The target is a bacterial tautomerase.

Target sequence: MPITVTAPAGVLTHDGERAVIPRLTHAVLDISGGIGNDFFTSLIGGVLNILPPTTIYGGGVNRPIVIVELKLPNIGLPSVENRRAFIDAATRIVAESTRPDHDPKNIWVNVINAPDGGWGIAGQAYTGDELIHSIAGQAKANSVIDSPS

Starting nanobody, numbered sequentially like the target: QVQLVESGGGLVQAGGSLRLSCAASGRTGIILAMGWFRQAQGKEREFVATIVWRSGSTYYTNSVKGRFTISRDDATNTVYLQMNSLKPEDTAIYYCAALLLQRNEYGGYSPFSMYWGQGTQVTVSS

A model of the two together, with the target as the first chain:
Amino acid sequence: MPITVTAPAGVLTHDGERAVIPRLTHAVLDISGGIGNDFFTSLIGGVLNILPPTTIYGGGVNRPIVIVELKLPNIGLPSVENRRAFIDAATRIVAESTRPDHDPKNIWVNVINAPDGGWGIAGQAYTGDELIHSIAGQAKANSVIDSPS
Amino acid sequence: QVQLVESGGGLVQAGGSLRLSCAASGRTGIILAMGWFRQAQGKEREFVATIVWRSGSTYYTNSVKGRFTISRDDATNTVYLQMNSLKPEDTAIYYCAALLLQRNEYGGYSPFSMYWGQGTQVTVSS
């Protein structure tokens, strides 16, 4: 599940550049109920793209936009409420990772669900059913399992 | 507050059959999948079969394909395992498992909440 952050050079602080992907990863885990699940954590990839400021555009005009994309299989963040929670958290995380004068209108967040057969790992395309089976069939008795009262 | 209750275990001679059942009760949320795992004495718990709840798609470990059939009753939140042509190697404690989609504090759902039953013994004698 790749998280990509694309930002113009100079917009994220030095600390922000180091922290933004780990913080976004934590937000996905928190909102999906995956905190403490090592298997689920291992499925979350992250890429930070720092680009020349002259190469980023909004409305056809050179503008300092920070773009977050989260790509998931169609079973990830399955409700509007999950997606709203991630968009809210991601916007806050980016704002805290930028210089203070960064315009919040220039923080864009997209959640993109792959359809059935649109999720490829090692040359195999997965449906949502196949991923549900994989998760259920490989679950371990770690911090996630047990029947809470 | 989710409980999974297995039944149907027992002692059977090789070549015989058993049918396990497991009912999910309490605050189940949305069932994504239910399935069966087994643990033989001195071994790790291993996957046997799953059924994806909405679609009815079934998945089996290789050693049980063609002999075991997983099925569900949606109305009673119950999963079944029909075990035919049983072998001594099938001797284990069989655990019911459920992957549930639970409401979370964000007004949405938390996938990947896995619950387990207490287990039922299956013993296959030569």

All structures and effects described here are computed predictions, unverified by experiment.

## Variant 1

With M114→Q in CDR3, the binder is predicted to bind more strongly. Methionine only rests against target A136 and A139. Glutamine keeps the A136 contact and hydrogen-bonds to the backbone of A136 and Q138, so its amide probably suits the exposed backbone where this helix ends. Binder F37 and T50 also gain contacts. The change is kept.

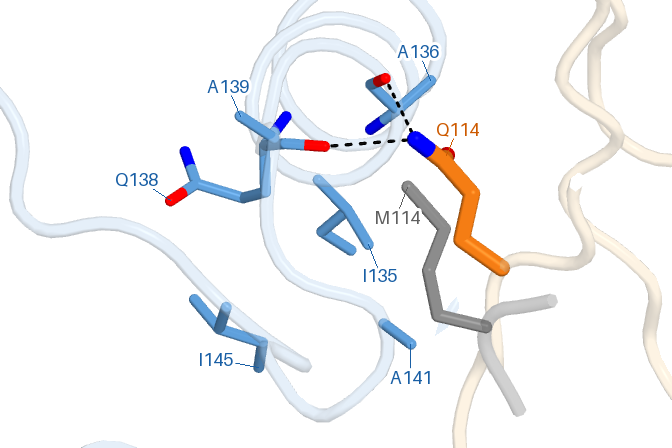
M114→Q, with the old side chain gray, the new one orange, and target residues including A136, Q138 and A139 blue. Here and below, any dashes link polar atoms that lie close in one sampled model; the text counts only contacts that most of the models share.

## Variant 2

Carrying L99→Y in CDR3, the modelled complex appears far less stable than the best design so far. Leucine sits against target I135 and A136, where a tyrosine ring may not fit. The variant cannot be placed reliably, so that explanation is tentative.

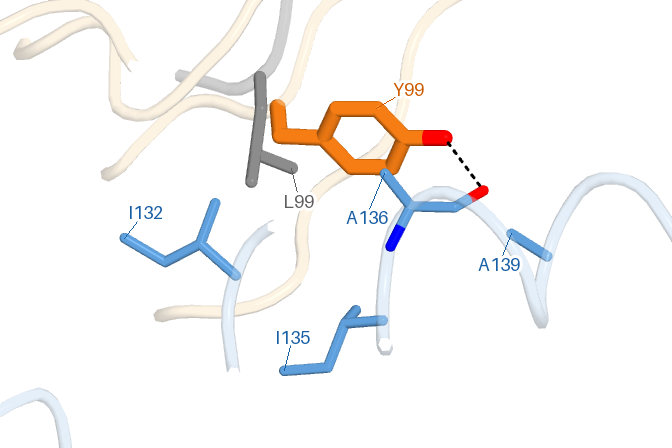
L99→Y near target I132, I135 and A136.

## Variant 3

The next change is S57→K in CDR2, and predicted affinity falls. Serine hydrogen-bonds to target D129, whereas lysine hardly reaches it despite the opposite charge. A short, well-placed donor seems to matter more than charge here.

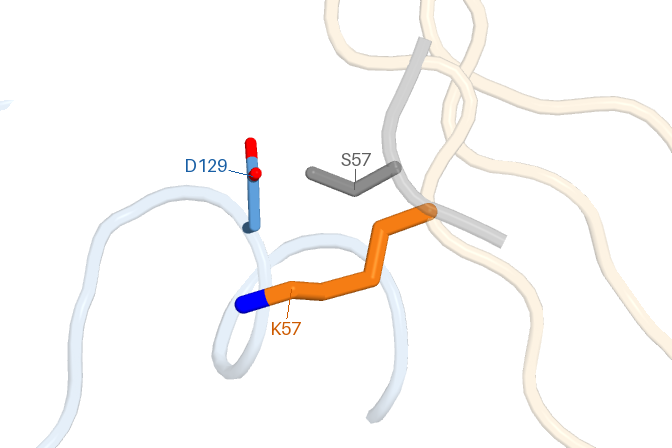
S57→K beside target D129.

## Variant 4

According to the prediction, the L99→H variant binds worse than the best design so far. Histidine still meets target I135 and A136, but binder Q114 loses its bond to A136. Both replacements of L99 suggest that this nonpolar patch prefers an aliphatic side chain to a ring with polar atoms.

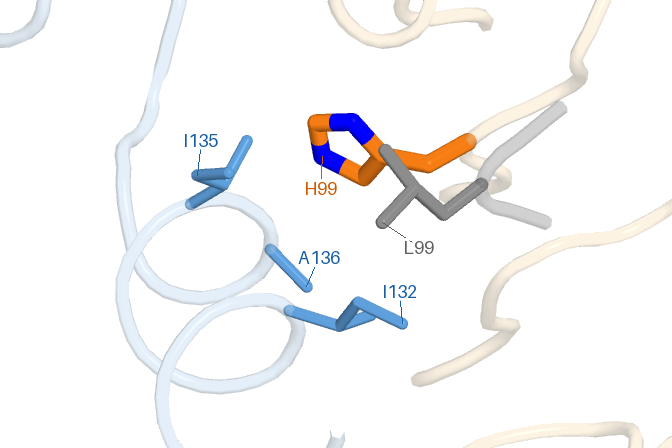
L99→H near target I132, I135 and A136.

## Variant 5

Given Y109→S and S110→E in CDR3, the binder is expected to bind less strongly. Y109 lies against target P78 and S79, with its backbone bonded to N82. Both new residues merely graze the target, and the binder shifts, breaking the bonds from its N104 and Y106 to target I31 and D30. Either change could be responsible.

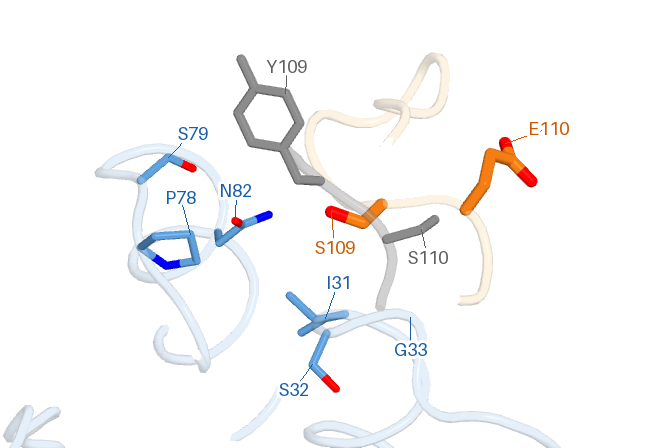
Y109→S and S110→E near target S32, G33, P78 and N82.

## Variant 6

With Y106→I and Q114→L in CDR3, the computed complex looks much less stable. Y106 hydrogen-bonds to target D30 and covers D30, I31 and A85, while isoleucine touches only I31. Leucine contacts target A139 but cannot make glutamine's side-chain hydrogen bonds. Both polar losses plausibly contribute.

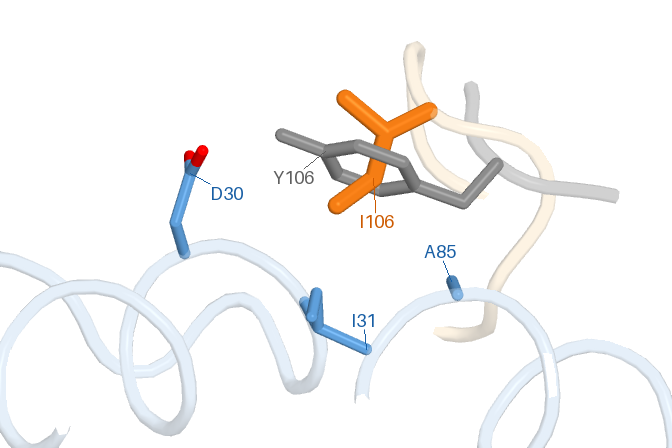
Y106→I beside target D30, I31 and A85.

## Variant 7

P111→I and S113→N come together in CDR3, and predicted affinity improves. Proline contacts target S32, G33 and F40 but has no backbone NH. Isoleucine makes a backbone-to-backbone hydrogen bond with target S32 and reaches P78, while binder S110 also gains a bond to S32. Position 113 makes no lasting contact before or after, so I111 is the likelier contributor, though it is not tested alone. Both changes are kept.

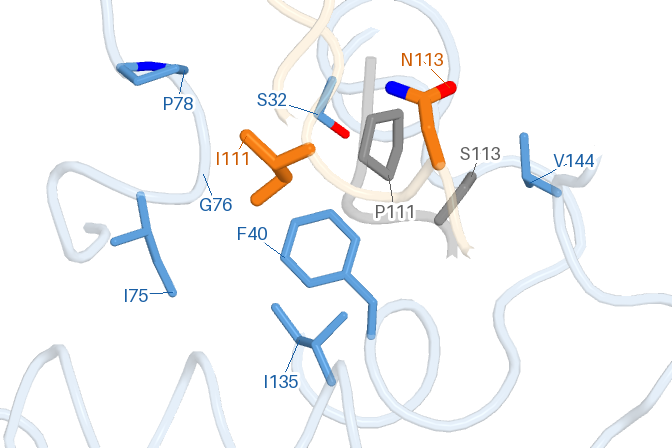
P111→I and S113→N, with target S32, F40 and P78.

## Variant 8

The Y106→R, Y109→R variant is predicted to bind far worse than the best design so far. R106 gives up tyrosine's hold on target D30, I31 and A85, and R109 leaves S79 and N82 for a salt bridge with D30. The binder shifts, and its N104 and S110 lose their hydrogen bonds. The new charge pair apparently cannot cover these losses.

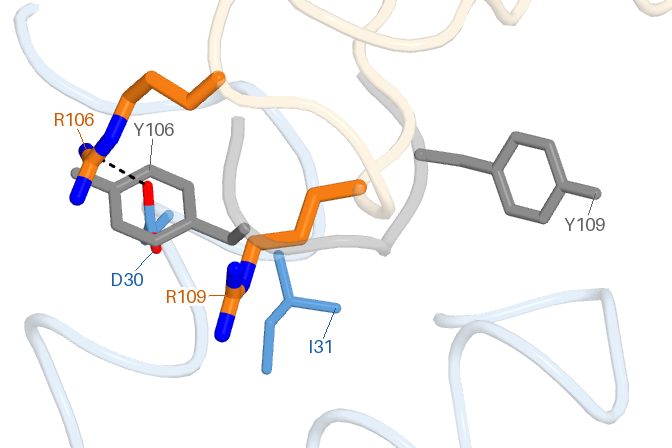
Y106→R and Y109→R near target D30 and I31, with the old binder laid onto the new pose.

## Variant 9

If T50→A in CDR2 is combined with Y106→L and Y109→R, the binder is expected to bind much less strongly. T50 only brushes target H133 and A136, whereas the tyrosines engage the region around D30 and N82. Their loss is the likelier cause, but the model gives no trustworthy arrangement from which to read new contacts.

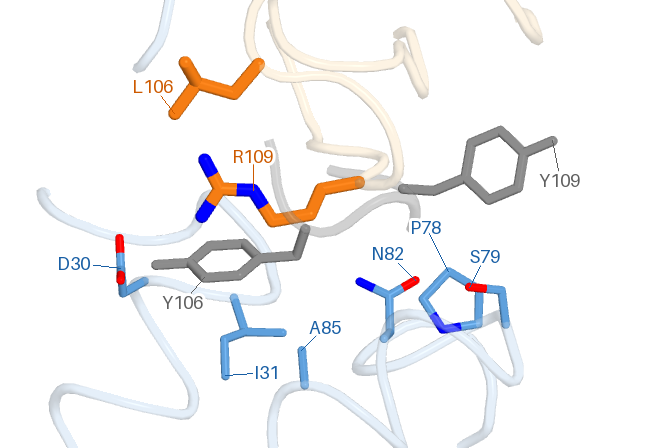
Y106→L and Y109→R near target D30, I31 and N82, with the variant laid onto the earlier design's pose.

## Variant 10

Carrying Y59→H in CDR2 along with Y106→V and Y109→S, the modelled complex appears far less stable. H59 keeps target H133 but loses E130, V106 finds no steady partner, and S109 moves to target I31. The binder shifts, and its S57 and N104 lose their hydrogen bonds. The smaller side chains probably cannot span the surface the tyrosines cover.

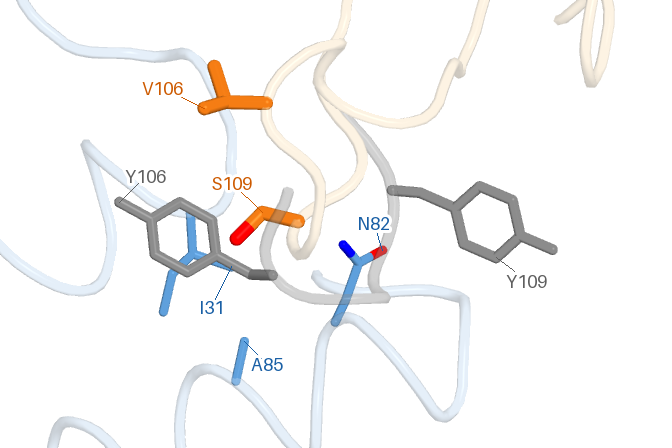
Y106→V and Y109→S near target I31, N82 and A85, with the old binder laid onto the new pose.

## Variant 11

The changes are S110→L and F112→M in CDR3, and predicted affinity stays about level. L110 trades serine's bond to target S32 for a backbone bond to N82. Methionine covers less of the target than phenylalanine, but retains F40 and I135 and pairs its backbone with S32. As the binder shifts, new packing by its L101 and Y109 may offset lost bonds to target D30 and I31. Neither change is kept.

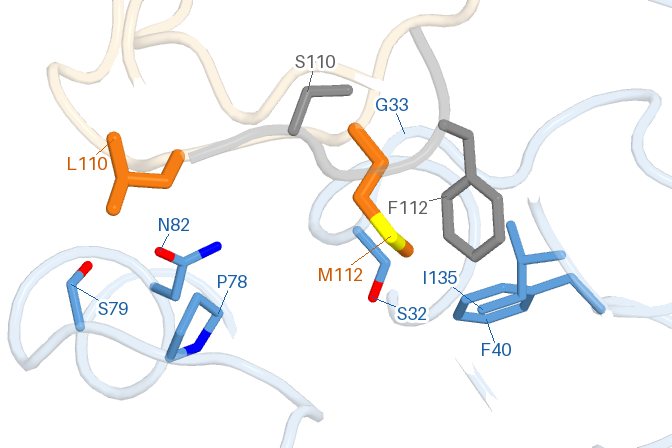
S110→L and F112→M near target S32, F40, N82 and I135.

## Variant 12

According to the model, the variant with Y59→Q, Y109→T and Y115→N binds worse. Q59 loses target E130, and T109 hydrogen-bonds to N82 but gives up S79. Position 115, at the end of CDR3, has little contact to lose. The bond from binder S57 to target D129 also breaks, so several small losses may add up.

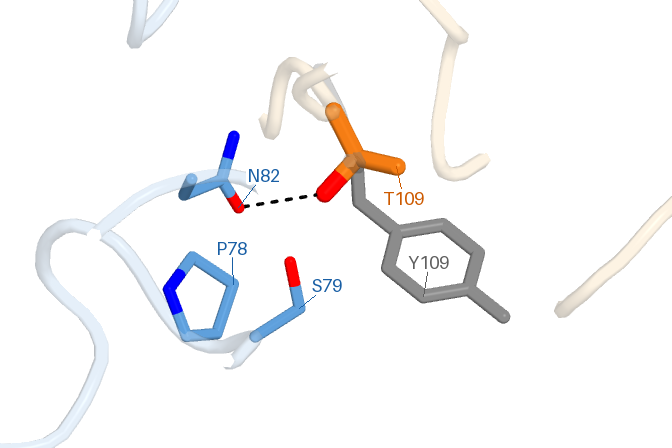
Y109→T beside target P78, S79 and N82.

## Variant 13

With R54→S in CDR2 and Q102→L and S110→N in CDR3, the binder is predicted to bind more strongly. Where S110 bonds to the backbone of target S32, asparagine bonds to that of G33 and nestles against both residues. This closer fit may explain the gain. Positions 54 and 102 have no steady target contact before or after, but could act indirectly. All three changes are kept.

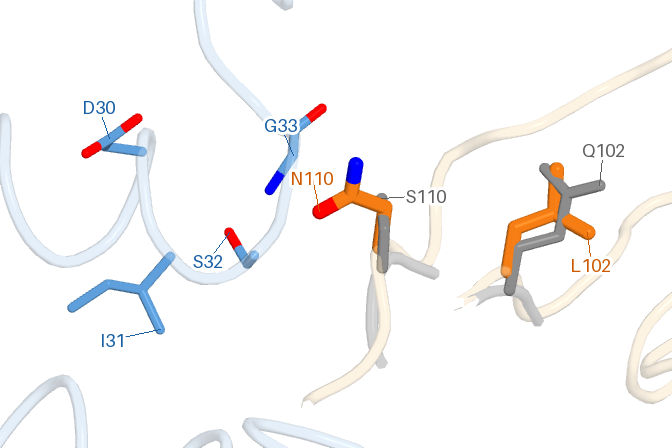
S110→N and Q102→L, with target D30 through G33.

## Variant 14

Carrying S57→H, Y59→V and N110→Y, the computed complex appears less stable than the best design so far. H57 bonds to target H133 instead of D129, and V59 loses E130. Y110 gives up target S32 and G33 and only skims I31, perhaps because it is too bulky for that turn. The separate effects remain unresolved.

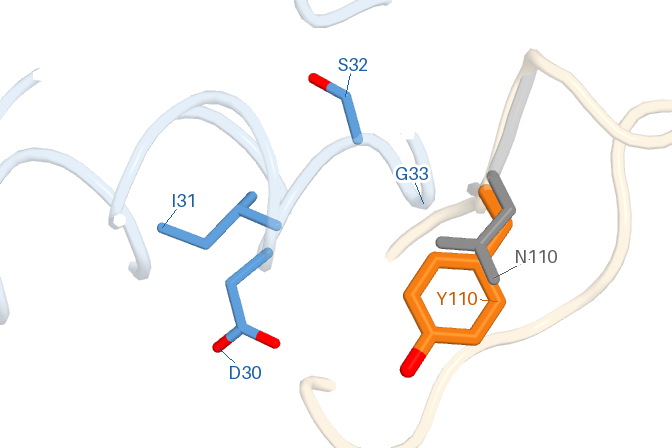
N110→Y beside target D30 through G33.

## Variant 15

L32→R in CDR1 is combined with T50→H and N104→K, and predicted affinity drops. R32 keeps target I132 and adds a bond to the I75 backbone, H50 gains a bond to target H133, and K104 preserves the bond to target I31. However, binder Y106 loses its hold on D30 and I31, which may outweigh these gains.

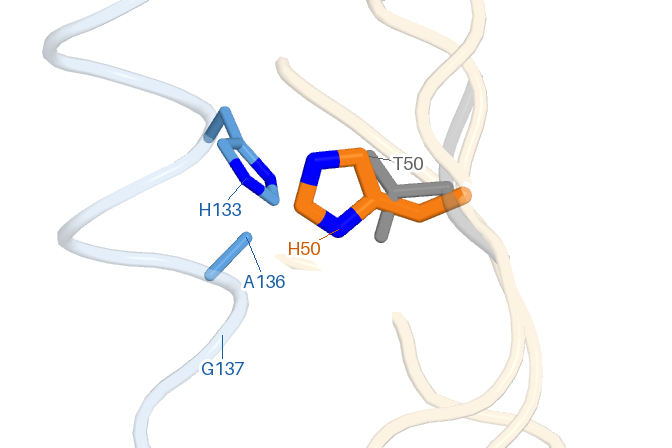
T50→H near target H133, A136 and G137.

## The resulting design

Variant 13 is the best overall, carrying R54→S, Q102→L, S110→N, P111→I, S113→N and M114→Q. It is predicted to bind far better than the starting nanobody, with moderate confidence in the modelled interface.

Final sequence: QVQLVESGGGLVQAGGSLRLSCAASGRTGIILAMGWFRQAQGKEREFVATIVWSSGSTYYTNSVKGRFTISRDDATNTVYLQMNSLKPEDTAIYYCAALLLLRNEYGGYNIFNQYWGQGTQVTVSS

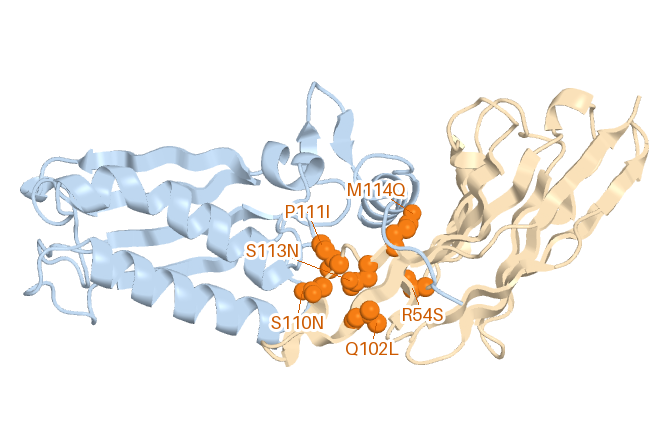
The whole final complex, with the target pale blue, the binder pale orange and the changed side chains as orange spheres.

The predictions favor a CDR3 that hydrogen-bonds to exposed target backbone. Glutamine at binder position 114, facing target A136, is the only gain shown in isolation. Asparagine at 110 and isoleucine at 111 appear to do similar work at target G33 and S32.

They also favor tyrosines at binder positions 106 and 109, although these are only ever replaced alongside other changes. Along the target helix from D129 to G137, the preferred binder residues are a small hydrogen-bond donor at 57, tyrosine at 59, leucine at 99 and a hydrophobic side chain at 112, which also meets target F40.

The predictions argue against polar rings at 99, lysine at 57, and trading either of the tyrosines at 106 and 109 for a smaller or charged residue.